Q: A valine in a loop of VasD, a lipoprotein of the type VI secretion system in Gammaproteobacteria, has much of a 63-residue minibinder's contact surface gathered around it. Here is the target, possibly just one domain of the protein: MTMPKNIIRLLHLISYMCMCTFLTACSNSSWSIFPTRINSQILASFDINPDVNNRPSPLVIRIYELQSITAFNDADFFKLYDEEEATLGADLLSREEFELSPGQGREVTRTPNDKARYFAVIAAFRDIDQARWRVSLPLELNSKNTFVVRVNKHSVTINKR

And here is the starting binder: SLVELAERLYARLPPPRDPEARRMLFLFERQLRRYRRRGRDEELTPEEEALFREFYEYFLRRQ

How do they fit together?

A: All structures and binding effects here are computed predictions, not laboratory measurements. The valine is target V52, touched by Y10 from the binder's first helix and by E29, L32, R33 and R36 from its second. That second helix also runs past the target's R126, D127, I128 and D129 and reaches a helical patch bearing F78, Y81 and D82. Each round is compared with the parent, the best design up to that point.

Q: What happens with P15→G/R23→N/F26→I?

A: It is predicted to bind far worse. In the parent, loop residue P15 rests against target P58. On the second helix, R23 touches target F78 and forms a salt bridge with D82, while F26 lies against F78 and I128. The variant has no reliable pose. A looser loop, a lost charge and a missing ring could each contribute, but they cannot be separated here.

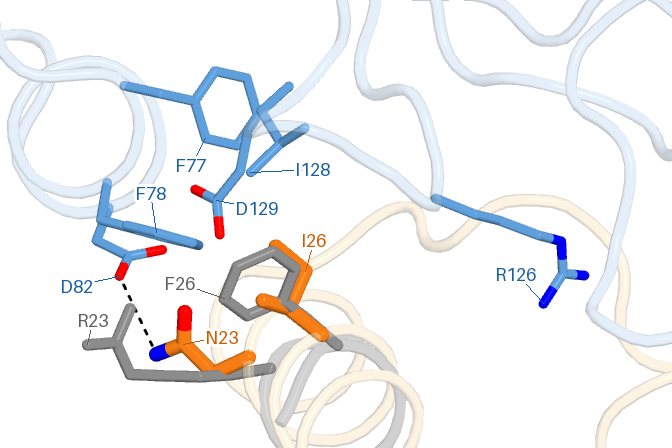
F26→I and R23→N near target F78, D82 and I128, with old side chains in gray, new ones in orange and target residues in blue. Only one of the repeated predictions is pictured each time, with dashes for its possible hydrogen bonds; the text follows the consensus of the predictions, so the two can differ.

Q: And P19→Y/R22→V/R33→K, all on the second helix?

A: This combination is computed to be strongly unfavorable. The parent's P19 only grazes target D82. R22 lies along target Y81 and hydrogen-bonds to it, though it sits near the like charge of R62. R33 touches target V52 and pairs with D127. No dependable placement emerges for the variant, so the contacts cannot single out a cause.

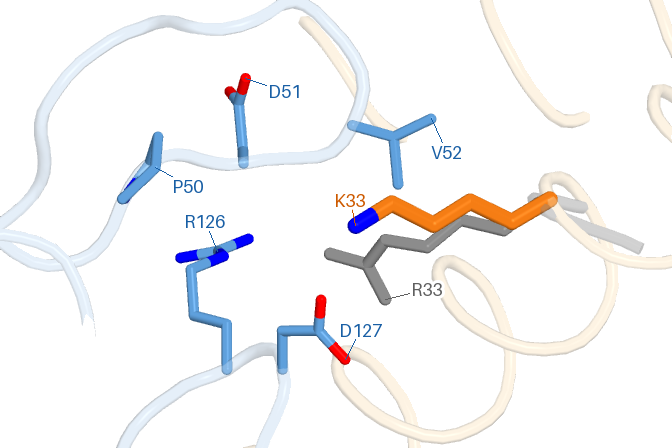
R33→K near target V52, R126 and D127, with the variant overlaid on the parent's pose.

Q: What does A11→S do in the first helix?

A: Predicted binding is essentially unchanged. A11 hydrogen-bonds to target R55 through its backbone, and serine keeps that bond while adding one to N53. An extra hydrogen bond need not be a net gain, perhaps because both partners give up bonds to water to make it. The parent keeps alanine.

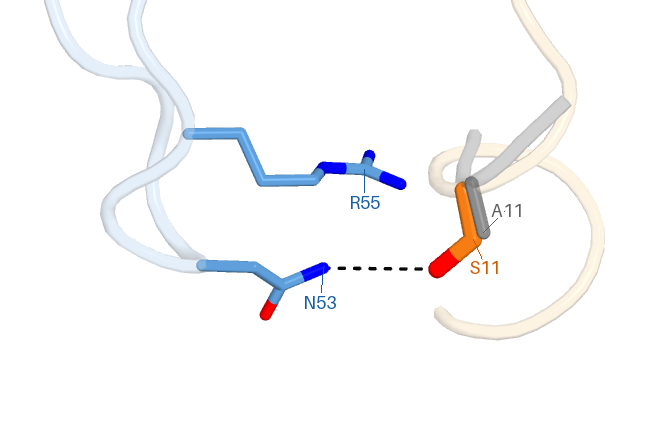
A11→S beside target N53 and R55.

Q: How does E29→Y fare?

A: The variant is predicted to bind much worse. E29, on the second helix, touches target V52 and R126 and forms a salt bridge with the arginine. With tyrosine, the binder's position becomes uncertain. The likely explanation is that a bulky neutral ring cannot replace the charge pairing, and it may crowd the spot as well.

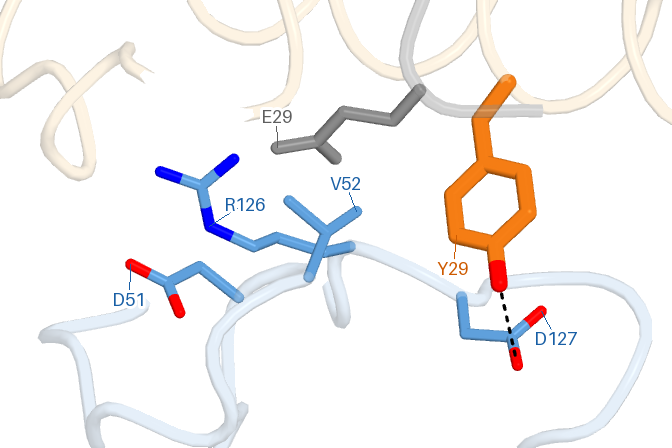
E29→Y among target D51, V52, R126 and D127.

Q: What about A11→G/R30→G/L32→Q?

A: Together they are computed to be very unfavorable. Besides A11's backbone bond to target R55, the parent has a salt bridge from R30 to target D129 and a nonpolar contact from L32 to V52. The variant yields no trustworthy pose. Glycines tend to destabilize helices, and this set also removes a charge and a hydrophobic side chain, so several causes are plausible.

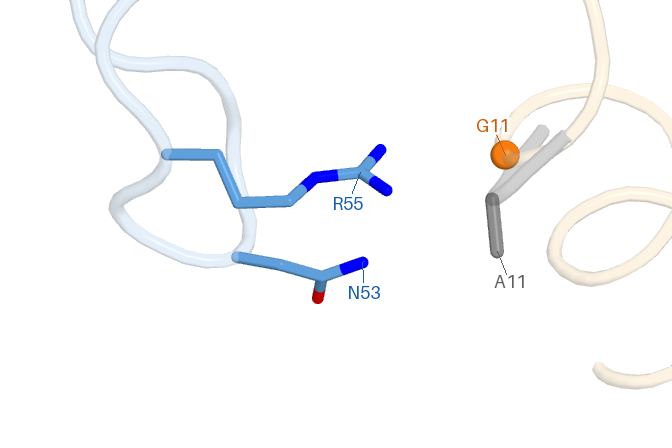
A11→G near target N53 and R55, with the variant superimposed on the parent's pose.

Q: Suppose the only substitution is F26→E.

A: That is predicted to bind far worse, and the model no longer settles on a pose. The phenylalanine it replaces lies against target F78 and I128. Glutamate would put a charge against those nonpolar side chains, close to the acidic D129, which is probably a poor match on both counts.

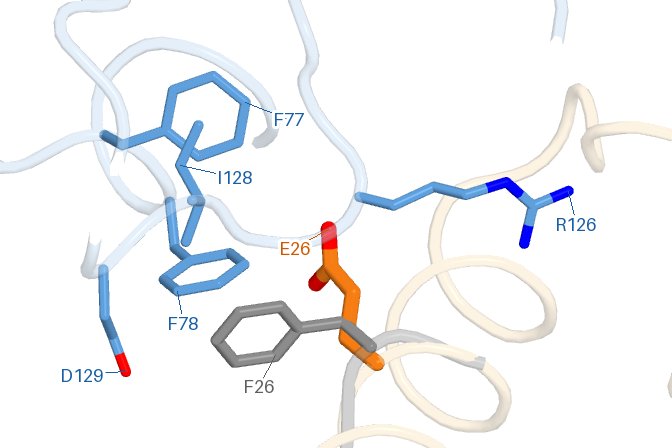
F26→E near target F78, I128 and D129.

Q: What comes of F26→G/R30→F/L32→R?

A: The set is computed to be unfavorable by a large margin. It removes the ring that meets target F78 and I128, the charge that pairs with D129 and the leucine beside V52. With no credible pose, there is no sign that a phenylalanine one turn along can stand in for F26, and no way to apportion the loss.

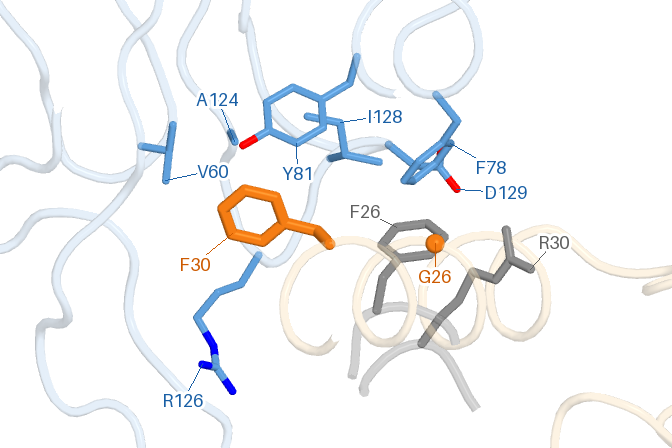
F26→G and R30→F near target F78, R126, I128 and D129.

Q: How about F26→M?

A: Methionine is predicted to bind worse, with its placement left in doubt. It is hydrophobic and fairly large, but flexible. That suggests target F78 and I128 need more than a greasy neighbor, and that the flat, rigid face of a ring matters.

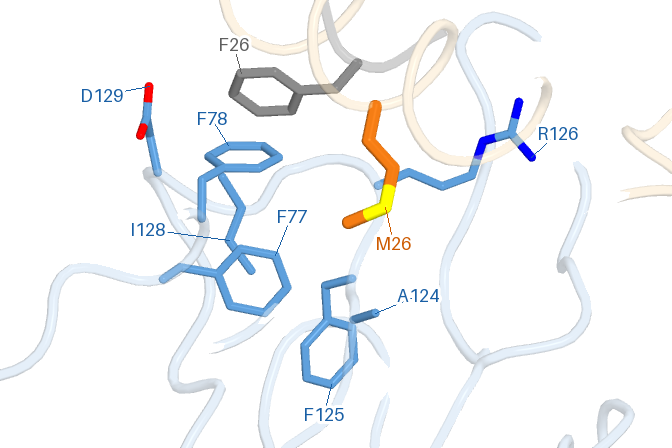
F26→M near target F77, F78 and I128.

Q: And R30→N alone?

A: The computed effect is unfavorable. Asparagine is too short and lacks the charge to reproduce R30's salt bridge with target D129, and the variant has no well-defined pose. Losing a polar link to D129 may be the reason, though asparagine is also a poorer helix former. The parent retains arginine.

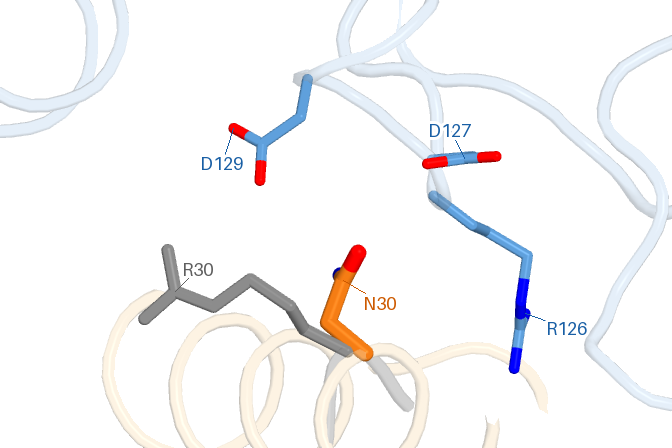
R30→N near target D127 and D129, with the variant laid over the parent's pose.

Q: What is the result of F26→V?

A: Valine is predicted to bind worse than phenylalanine. Again the pose is unresolved. A short, branched side chain presumably cannot span target F78 and I128 as the ring does, and valine is not ideal within a helix. The starting design is still the parent.

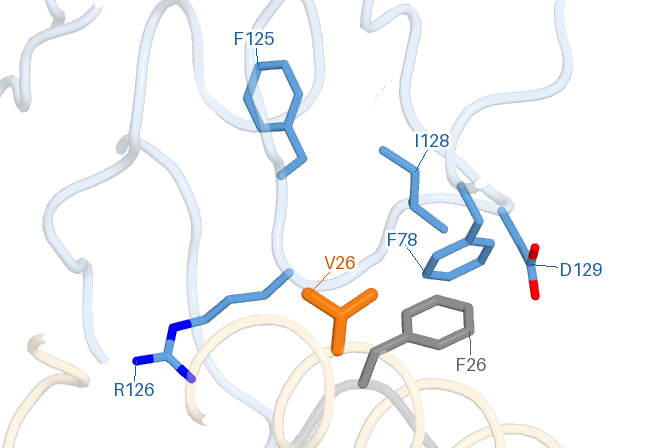
F26→V near target F78 and I128.

Q: And F26→Y?

A: This substitution is computed to be strongly favorable. Tyrosine keeps the contacts with target F78 and I128, and now also touches D129 and hydrogen-bonds to it. The ring apparently serves the nonpolar patch while the hydroxyl reaches the acid at its edge.

Other contacts shift too. Binder P19 settles against target D82, R22 trades its hydrogen bond to Y81 for a salt bridge with D82, and P15 loses contact with P58. The Y26 design becomes the parent.

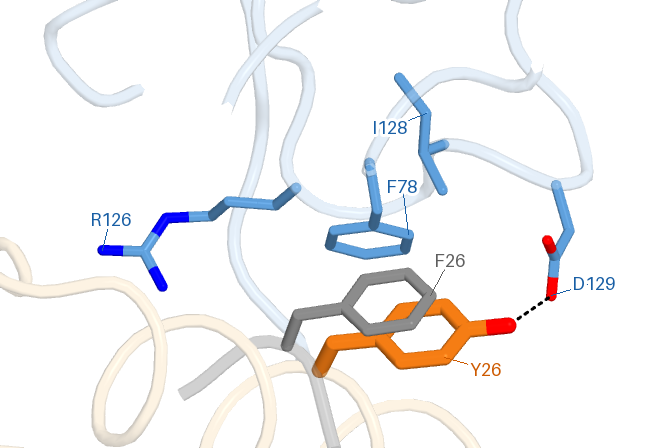
F26→Y with target F78, I128 and D129.

Q: From that parent, what does Y26→K do?

A: It is predicted to bind much worse. Lysine could in principle pair with target D129, but it gives up the ring against F78 and I128, and no convincing pose results. A partner for the acid seems insufficient without the aromatic contact.

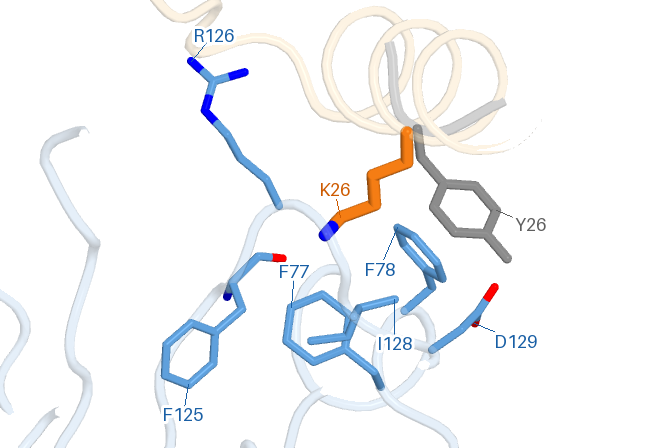
Y26→K near target F78, I128 and D129, with the variant overlaid on the parent's pose.

Q: What about P15→I/R22→F/L51→I?

A: This variant is predicted to bind better. In the loop, P15 had no steady contact, whereas I15 reaches target P58 and R126. R22 touched target Y81 and paired with D82. F22 gives up that salt bridge and nestles among F77, F78, Y81, A124 and F125, a largely aromatic pocket well suited to a nonpolar ring. Binder P19 also gains contact with Y81.

Binder position 51, in the third helix, has no steady contact with the target as either leucine or isoleucine. The new contacts point toward positions 15 and 22, but this round isolates neither. All three substitutions pass into the new parent.

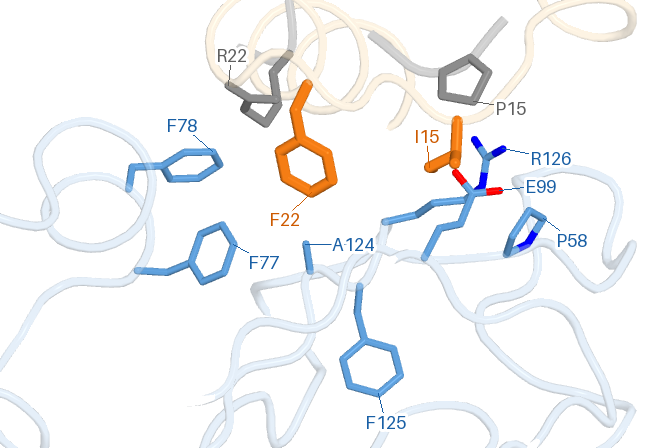
R22→F and P15→I with target P58, F77, F78, A124, F125 and R126.

Q: What does L32→R do by itself?

A: It is computed to be unfavorable. Arginine still touches target V52, as leucine did, but gains no polar partner, and binder I15 loses its contact with R126. Leucine is probably the better neighbor for a valine, although the contacts explain the drop only in part. L32 stays.

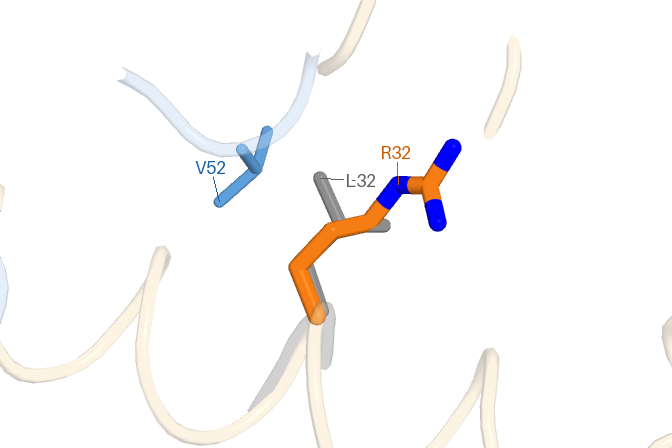
L32→R beside target V52.

Q: How does I15→P/Y26→F/E29→D compare?

A: The combination is predicted to bind far worse. P15 touches target P58 and E99 instead of P58 and R126. F26 still meets F78, I128 and D129 but cannot make the hydrogen bond. D29 keeps the V52 contact and the salt bridge with R126, though it no longer lies snugly against that arginine. Binder R30 picks up a salt bridge to D129 that this parent lacks, without rescuing the design.

Losing the hydroxyl probably contributes, given the earlier effect of adding it, but the share of each substitution is unknown.

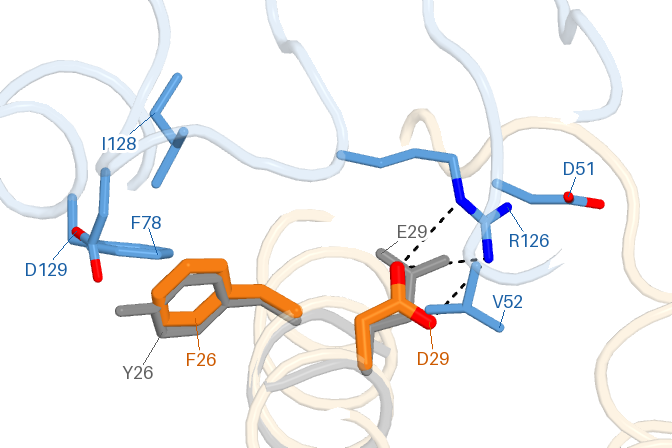
Y26→F and E29→D with target V52, F78, R126, I128 and D129.

Q: And F22→A?

A: Alanine is computed to be highly unfavorable. Where F22 sat among target F77, F78, Y81, A124 and F125, a methyl group merely brushes F78 and Y81. Binder I15 also slips away from R126. This single substitution supports the idea that filling the pocket matters, though it does not measure phenylalanine against the original arginine.

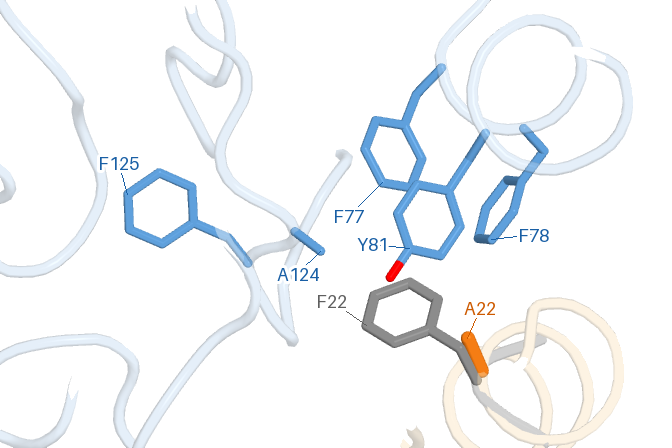
F22→A among target F77, F78, Y81, A124 and F125.

Q: What happens with R33→K alone?

A: The computed effect is about neutral. Lysine keeps the V52 contact and the salt bridge with target D127, losing only the close packing against that aspartate. Either positive side chain seems adequate, which hints that P19→Y or R22→V caused the earlier loss, although the parent was different then. R33 is kept.

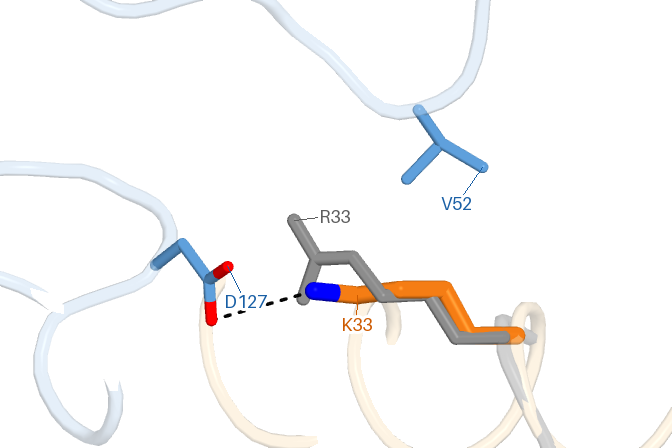
R33→K with target V52 and D127.

Q: Which design is best overall?

A: The one carrying P15→I/R22→F/Y26 from the rounds F26→Y and P15→I/R22→F/L51→I, along with I51. It is predicted to bind far better than the start, with a confidently modelled interface. Its sequence is: SLVELAERLYARLPIPRDPEAFRMLYLFERQLRRYRRRGRDEELTPEEEAIFREFYEYFLRRQ

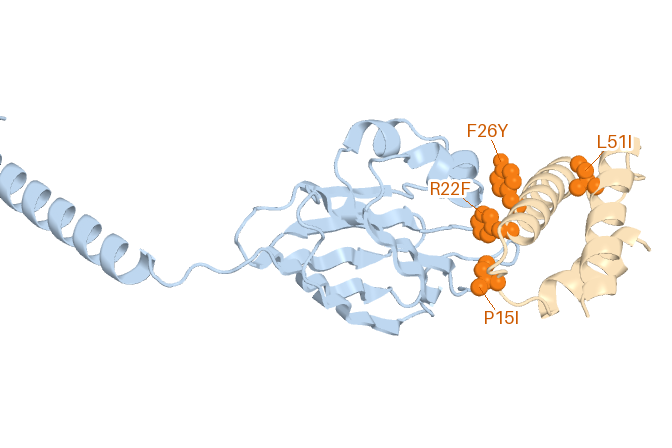
The final complex, with the target in pale blue, the binder in pale orange and the side chains that differ from the start as orange spheres.

Q: What does this target want from a binder?

A: The predictions favor two aromatic anchors on the binder's second helix: phenylalanine at 22, filling the pocket of target F77, F78, Y81, A124 and F125, and tyrosine at 26, lying against F78 and I128 while hydrogen-bonding to D129. Around them they favor complementary charges, with glutamate at 29 for target R126 and arginine or lysine at 33 for D127. Leucine at 32 suits target V52.

The best design also has R23 paired with target D82, I15 against P58 and R126, and Y10 and R36 bonded to the backbone of V52, though none of these is tested alone. The predictions argue against non-aromatic side chains at 26, shrinking 22 to alanine, tyrosine at 29 and arginine at 32. Asparagine at 30 is also disfavored, at least in the starting design.